The binder covers a largely helical surface of the target, a DUF3805 domain-containing protein from Cyanobacteriota, along with neighbouring strands and loops. This surface mixes hydrophobic and aromatic side chains with polar and charged ones.

Target sequence: MAYWVKVFYERKEYVINFDRVNAFCYEKNGRVTFWLPDSAIPVVINPQNNLEDYQKILDYIEKVTGLEVENAYWVKILYERNEYVINLNCISSFCQEQNGRITFWLPDGTIPIVINPVNNPESYNKVLQFVQKTTGYSFS

Starting antibody Fv: VH: QVQLVQSGAEVKKPGSSVKVSCKASGYTFNRLNIHWVRQAPGQGLEWIGYIFTIVDYLEYNQKFKDKATITADESTNTAYMELSSLRSEDTAVYYCARISTFSAYWGQGTLVTVSS VL: DIQMTQSPSTLSASVGDRVTITCSASSSVGYVHWYQQKPGKAPKLLIYTTTSLYSGVPARFSGSGSGTEFTLTISSLQPDDFATYYCHQRSKQRLTFGQGTKVEVK

The two are predicted to dock like this:
Amino acid sequence: MAYWVKVFYERKEYVINFDRVNAFCYEKNGRVTFWLPDSAIPVVINPQNNLEDYQKILDYIEKVTGLEVENAYWVKILYERNEYVINLNCISSFCQEQNGRITFWLPDGTIPIVINPVNNPESYNKVLQFVQKTTGYSFS
Amino acid sequence: QVQLVQSGAEVKKPGSSVKVSCKASGYTFNRLNIHWVRQAPGQGLEWIGYIFTIVDYLEYNQKFKDKATITADESTNTAYMELSSLRSEDTAVYYCARISTFSAYWGQGTLVTVSS
Amino acid sequence: DIQMTQSPSTLSASVGDRVTITCSASSSVGYVHWYQQKPGKAPKLLIYTTTSLYSGVPARFSGSGSGTEFTLTISSLQPDDFATYYCHQRSKQRLTFGQGTKVEVK
């Protein structure tokens, strides 16, 4: 059964299928952002004023990253000083650019993640390992 | 996987204080989210308080607000609980725990014995 | 704070018995967790969110209930099941535990 979560956001109540949420962005200031599955509308939860919904999100992230889940490949990526937790199985394409950077887009194509192998080798290697393991192809 | 490791047992005299540590590891986000719970000999579990370092959130059971002081050091991923003005009724096992919707992780417990 | 009251406080049982422990909340709660604790050990999670079996917990354990009334059931008691059991709830970051139920050899 899908995991449905009620959250209060911008004076509205949302009931969201979290099993269809494929990326979370965790900012240094503590805010967490995820995107509504079909619309890519960002939902930003500030723990300073919505701690209970924030806990729901952290609990879910711990669940999905702590378990080996069929059809899921959750990784933590550092990007633009934010920590992203992304299910790479939901990414439709990866592009290696001429300068060696890898670009992919979060689901729904709304946010590009551009990983530089020089200053972010750990995240770069996670993506390379995923692509090789999943598709059998390698980037140079 | 989340793991909580507590400091060792303490024997204390009445009127003194003790500081129990709880070192956490295995988080996806390195943020302390720790409850403290006590268990007196032969008794049940009592919630003492909670610290969540992301927002400097600190909450106490009213029973313990003048007895316990909960702090944390994010650089060492360690939460602390200090008990002051110890009395014999403070003799108990003290646990730290990380409790979520889907799981619960407990430290091994720290026995604090207060005797003359 | 929401009070959690367990019944019974002590239960004498034999291997093979069906054991039922109840937990009442002073007001409605979204869910409870159930723990098992043996002497000298930290509590271990058995059931989370009222009905879900935690990893590695035998299938003879089950949970049910909603609102203010919750039940832990052991379908056929085993020697390893003699222990103390606690329910707990979380509301607004505050925890409340039941007083515990000791299941001991008859």

Binder residues are marked HC (heavy chain) or LC (light chain), unmarked residues are the target's, and numbering is sequential along each chain. All structures and binding effects are computed, not measured.

At the start, HC F29 rests against target Y26, L58, I61, E83 and V85, while CDR-H2 covers the region around P47, L51 and Y54. HC R98 and LC R90 form salt bridges with E62 and D59, respectively. Each trial mutates the incumbent, the best design so far.

Trial 1. With HC T28→S and HC V55→E, is binding tightened or loosened?

Result: Loosened, by the look of the prediction, so the starting design stays. Serine keeps the hydrogen bonds to T65 and K76 but, lacking threonine's methyl group, stops packing against T65. Glutamate still lies against P47 and Q48, neither of which offers a positive charge. Lost packing or an unpaired charge could explain the decline.

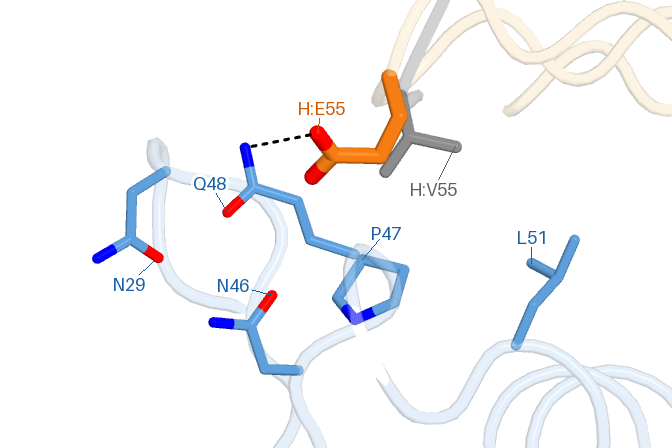
HC V55→E near target P47, Q48 and L51, with the old side chain gray, the new one orange and target residues blue. Only one of the repeated predictions is pictured each time, with dashes for its possible hydrogen bonds; the description keeps to bonds found in a majority of the models.

Trial 2. Before HC R31→N and HC N33→D go on an order sheet, do they hurt binding?

Result: No, they are predicted to help, and both enter the incumbent. HC 31 gives up its hydrogen bond and packing with Y26, HC 33 still only grazes Q55, and HC T28 loses its packing on T65. These contacts do not explain the gain.

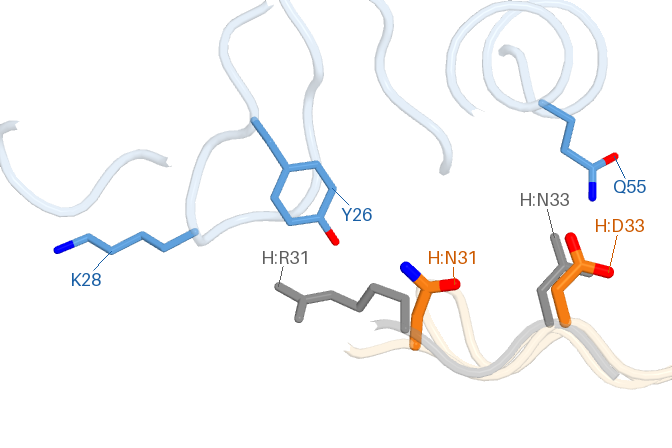
HC R31→N and HC N33→D with target Y26, K28 and Q55.

Trial 3. In the model, do HC F29→W and HC R98→Y tighten or loosen the complex?

Result: They loosen the modelled complex greatly and are dropped. Tryptophan meets the same residues as phenylalanine. Tyrosine hydrogen-bonds to E62 and packs against it, but the salt bridge is gone. Elsewhere, HC T28 loses its hydrogen bond to T65, and HC S100 its packing on D59. Both the lost charge pairing and the added bulk may contribute.

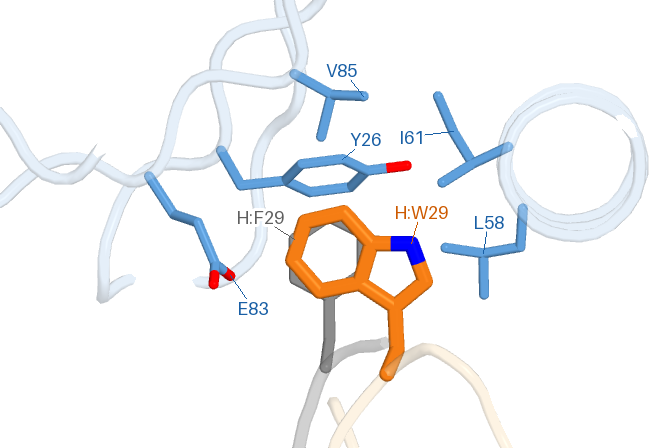
HC F29→W among target Y26, L58, I61, E83 and V85.

Trial 4. Is the variant with HC F29→I, HC D33→S, HC Y50→F and HC F52→I worth pursuing?

Result: No, it is predicted to bind worse. Isoleucine at HC 29 reaches only Y26, suggesting that it cannot fill the ring's space. HC 50 loses the hydroxyl that bonds to Q55 in the incumbent, and HC 33 loses its faint contact there. HC 52 leaves L58 and only brushes L51 and Y54. HC T28 regains packing on T65, apparently too little to compensate.

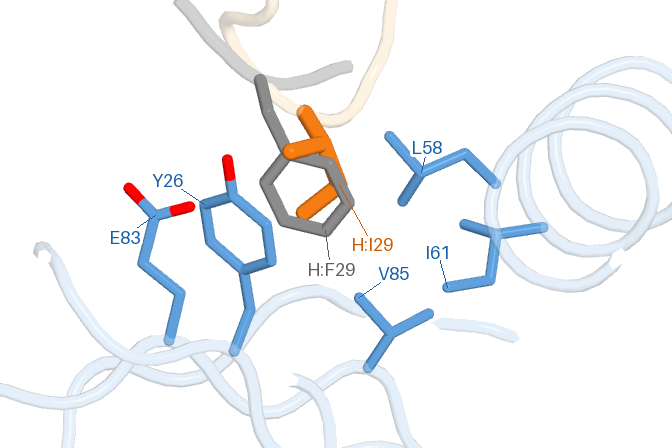
HC F29→I with target Y26, L58, I61, E83 and V85.

Trial 5. Would HC Y50→F and HC S100→E be a step backward?

Result: Yes, predicted binding worsens sharply. The variant cannot be placed reliably, so its contacts are unknown. Phenylalanine cannot make tyrosine's hydrogen bond to Q55. HC S100 sits against D59 in the incumbent, so a larger, negative side chain there plausibly brings crowding and repulsion.

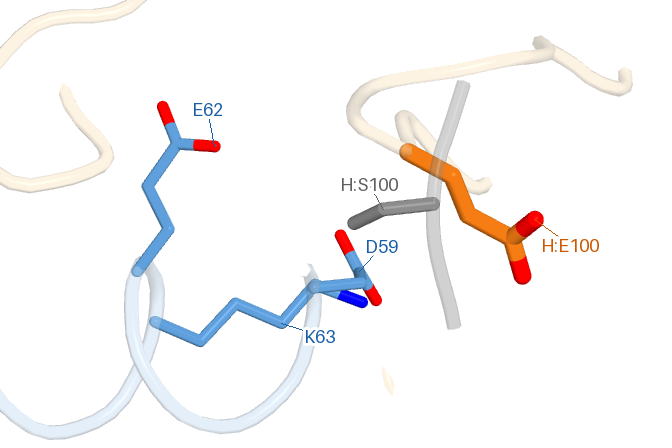
HC S100→E beside target D59, E62 and K63.

Trial 6. With HC F29→P, HC Y50→E, HC F52→L and HC T101→R, is binding tightened or loosened?

Result: Much loosened, the model suggests, and no dependable pose emerges. The mutations remove the rings that contact the patch around L58, the tyrosine bonded to Q55 and the threonine hydroxyl bonded to D59. Proline may also distort CDR-H1. No single mutation can be blamed.

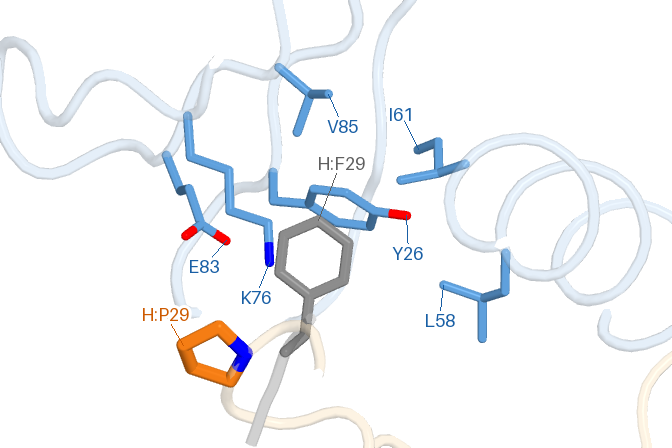
HC F29→P with target Y26, L58, I61, K76, E83 and V85.

Trial 7. Before HC F52→W, HC V55→L, HC F102→Y and LC K92→T are ordered, do they hurt binding?

Result: Yes, predicted binding suffers badly, and the binder's placement is uncertain. Each HC mutation enlarges a side chain already in contact: HC 52 with L51, Y54 and L58, HC 55 with P47 and Q48, and HC 102 with Y3, D59, Y60 and K63. Crowding is a reasonable guess. The LC mutation also removes a positive charge that skims E52.

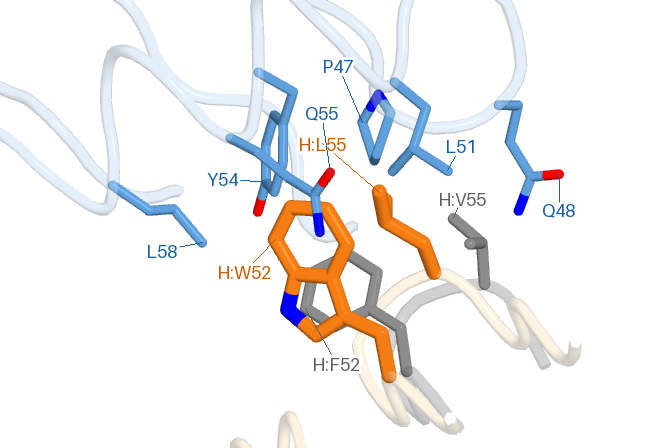
HC F52→W and HC V55→L, laid onto the incumbent's pose, near target P47, Q48, L51, Y54 and L58.

Trial 8. In the model, do HC Y50→F and HC Y57→Q tighten or loosen the complex?

Result: They loosen the modelled complex. Without its hydroxyl, HC 50 loses the hydrogen bond to Q55 and has no stable target contact. Glutamine at HC 57 scarcely reaches L51, where tyrosine packs, probably because a flexible amide covers a leucine less well than a ring does. Either loss could matter.

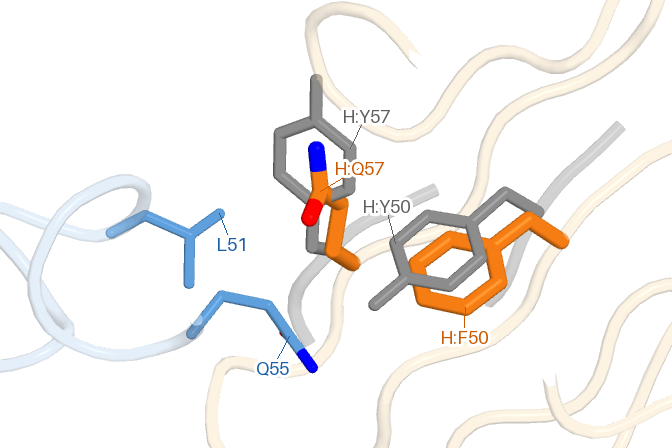
HC Y57→Q and HC Y50→F with target L51 and Q55.

Trial 9. Is the variant with HC F29→I, HC Y50→F, HC F52→S and HC I54→P worth pursuing?

Result: No, it is expected to bind far worse, and it has no trustworthy pose. It shares two mutations with trial 4, where the decline is milder. Here a small polar serine replaces the ring against L51, Y54 and L58, and proline replaces the isoleucine against Y26 and Y54. Lost hydrophobic surface or a reshaped CDR-H2 may account for the difference.

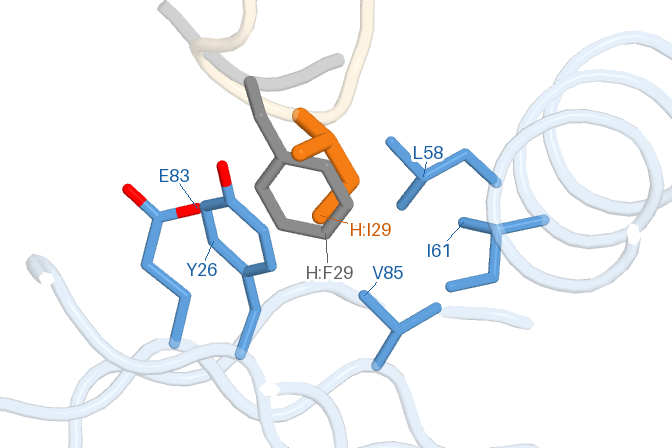
HC F29→I amid target Y26, L58, I61, E83 and V85.

Trial 10. Would HC T28→V and HC F52→L be a step backward?

Result: No, they are a predicted step forward, and both join the incumbent. Valine gives up the hydrogen bond to T65 but keeps the backbone bond to K76. Leucine leaves L58 and touches L51 and Y54 only lightly. Meanwhile, HC N31 gains a hydrogen bond to Y54 and HC I54 packs against N29, so the benefit may come from how the neighbours settle. HC F52→L also appears in trial 6, a reminder that a losing combination does not condemn each of its members.

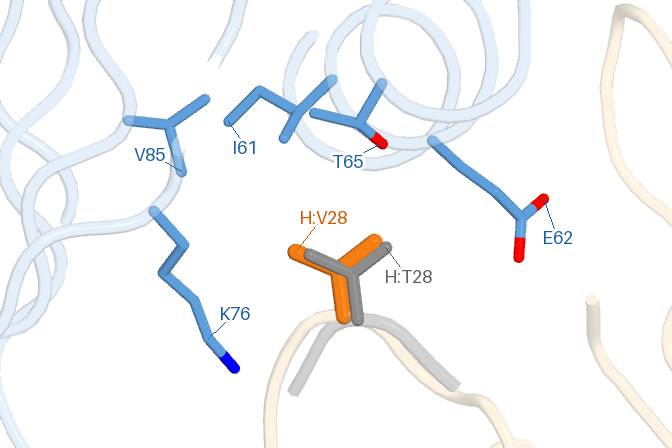
HC T28→V near target I61, E62, T65, K76 and V85.

Trial 11. With HC F29→N and LC R90→T, is binding tightened or loosened?

Result: Greatly loosened in the prediction, with no reliable pose. Asparagine offers a small polar group to the largely hydrophobic patch of Y26, L58, I61 and V85. Threonine cannot replace arginine's salt bridge to D59. The pair probably weakens separate anchors at once.

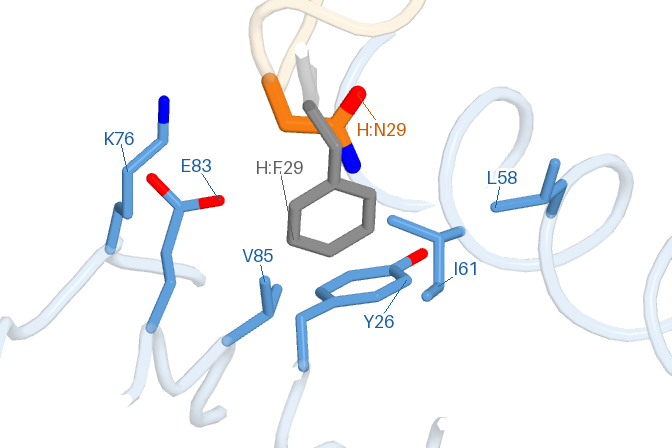
HC F29→N with target Y26, L58, I61, K76, E83 and V85.

Trial 12. Before HC F29→K and HC T101→Y go on an order sheet, do they hurt binding?

Result: Yes, computed binding suffers severely. Lysine holds none of phenylalanine's contacts, consistent with the cost of burying a charge. Tyrosine packs against K56 and D59 and keeps the backbone hydrogen bond to D59, but loses the side-chain one. The binder shifts, bringing HC D33 close to the like-charged D59. HC V28 loses its bond to K76, HC N31 its bond to Y54, and HC I54 its packing on N29.

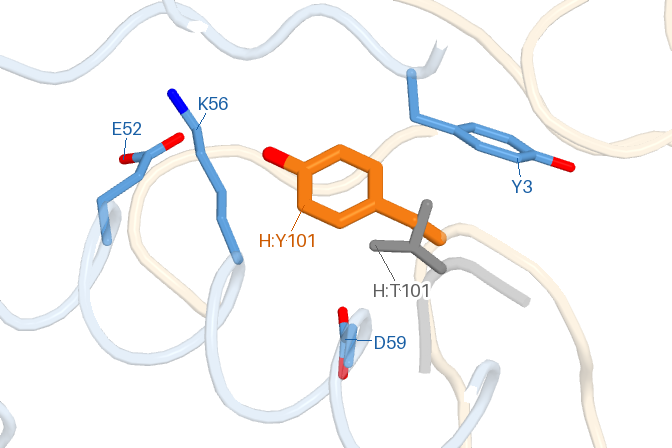
HC T101→Y near target Y3, E52, K56 and D59.

Trial 13. In the model, do HC V55→R and HC R98→P tighten or loosen the complex?

Result: They loosen the modelled complex drastically, leaving its geometry uncertain. In the incumbent, HC R98 pairs with D59 and E62. Proline removes that charge and may bend CDR-H3. At HC 55, a long, charged arginine may suit P47 and Q48 less well than compact valine.

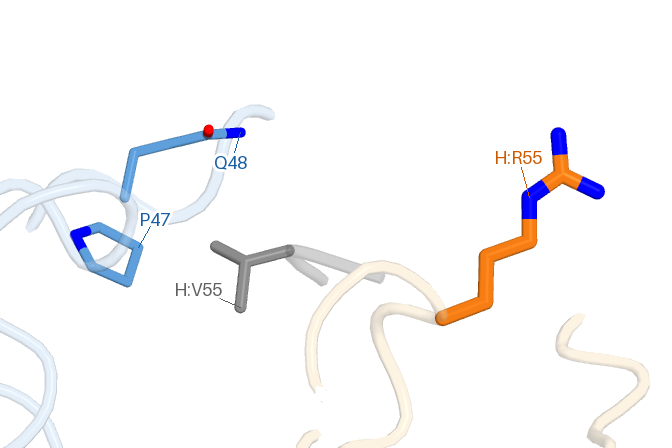
HC V55→R, laid onto the incumbent's pose, beside target P47 and Q48.

Trial 14. Is the variant with HC T53→S, HC Y57→H, HC S103→G and LC K92→R worth pursuing?

Result: Yes, it is predicted to bind better and becomes the incumbent. Histidine keeps a ring against L51, unlike glutamine in trial 8. HC 53 still has no stable contact, HC 103 loses a marginal one with E62, and LC R92 just reaches E52. Elsewhere, HC V28 packs against I61, HC N31 gains a hydrogen bond to Y26, and HC L52 takes over packing on Y54 from HC I54. The gain may reflect small loop adjustments, but no mutation is isolated.

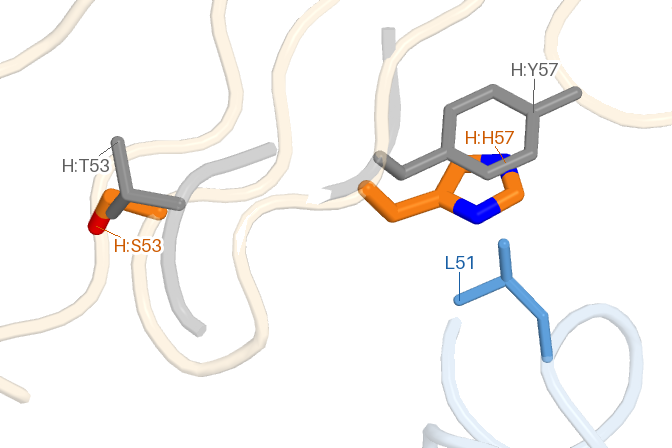
HC Y57→H and HC T53→S with target L51.

The best design overall comes from trial 14 and is predicted to bind far better than the start, with a confidently modelled interface. It carries HC T28→V, HC R31→N, HC N33→D, HC F52→L, HC T53→S, HC Y57→H, HC S103→G and LC K92→R.

Final sequence: VH: QVQLVQSGAEVKKPGSSVKVSCKASGYVFNNLDIHWVRQAPGQGLEWIGYILSIVDHLEYNQKFKDKATITADESTNTAYMELSSLRSEDTAVYYCARISTFGAYWGQGTLVTVSS VL: DIQMTQSPSTLSASVGDRVTITCSASSSVGYVHWYQQKPGKAPKLLIYTTTSLYSGVPARFSGSGSGTEFTLTISSLQPDDFATYYCHQRSRQRLTFGQGTKVEVK

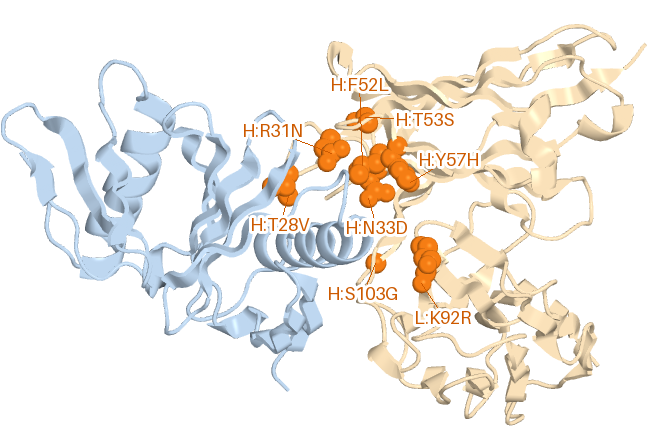
The whole final complex, with the target pale blue, the binder pale orange and side chains that differ from the start as orange spheres.

Since every trial combines mutations, the preferences of individual positions are inferences. The predictions favor phenylalanine at HC 29, against Y26, L58, I61, E83 and V85, as every variant replacing it fares worse. Facing the acidic D59 and E62, they favor arginines at HC 98 and LC 90, a small serine at HC 100 and a hydrogen-bonding threonine at HC 101, with HC F102 packing alongside.

The favored design also offers hydrogen bonds from HC N31 to Y26 and Y54, and from HC D33, HC Y50 and LC Q93 to Q55. It keeps a ring at HC 57 against L51, and modest aliphatic side chains at HC 28, 52, 54 and 55. The predictions argue against removing the salt bridges or the HC 50 hydroxyl, placing a charge at HC 55 or an acid at HC 100, enlarging several packed side chains together, and putting proline at contact positions.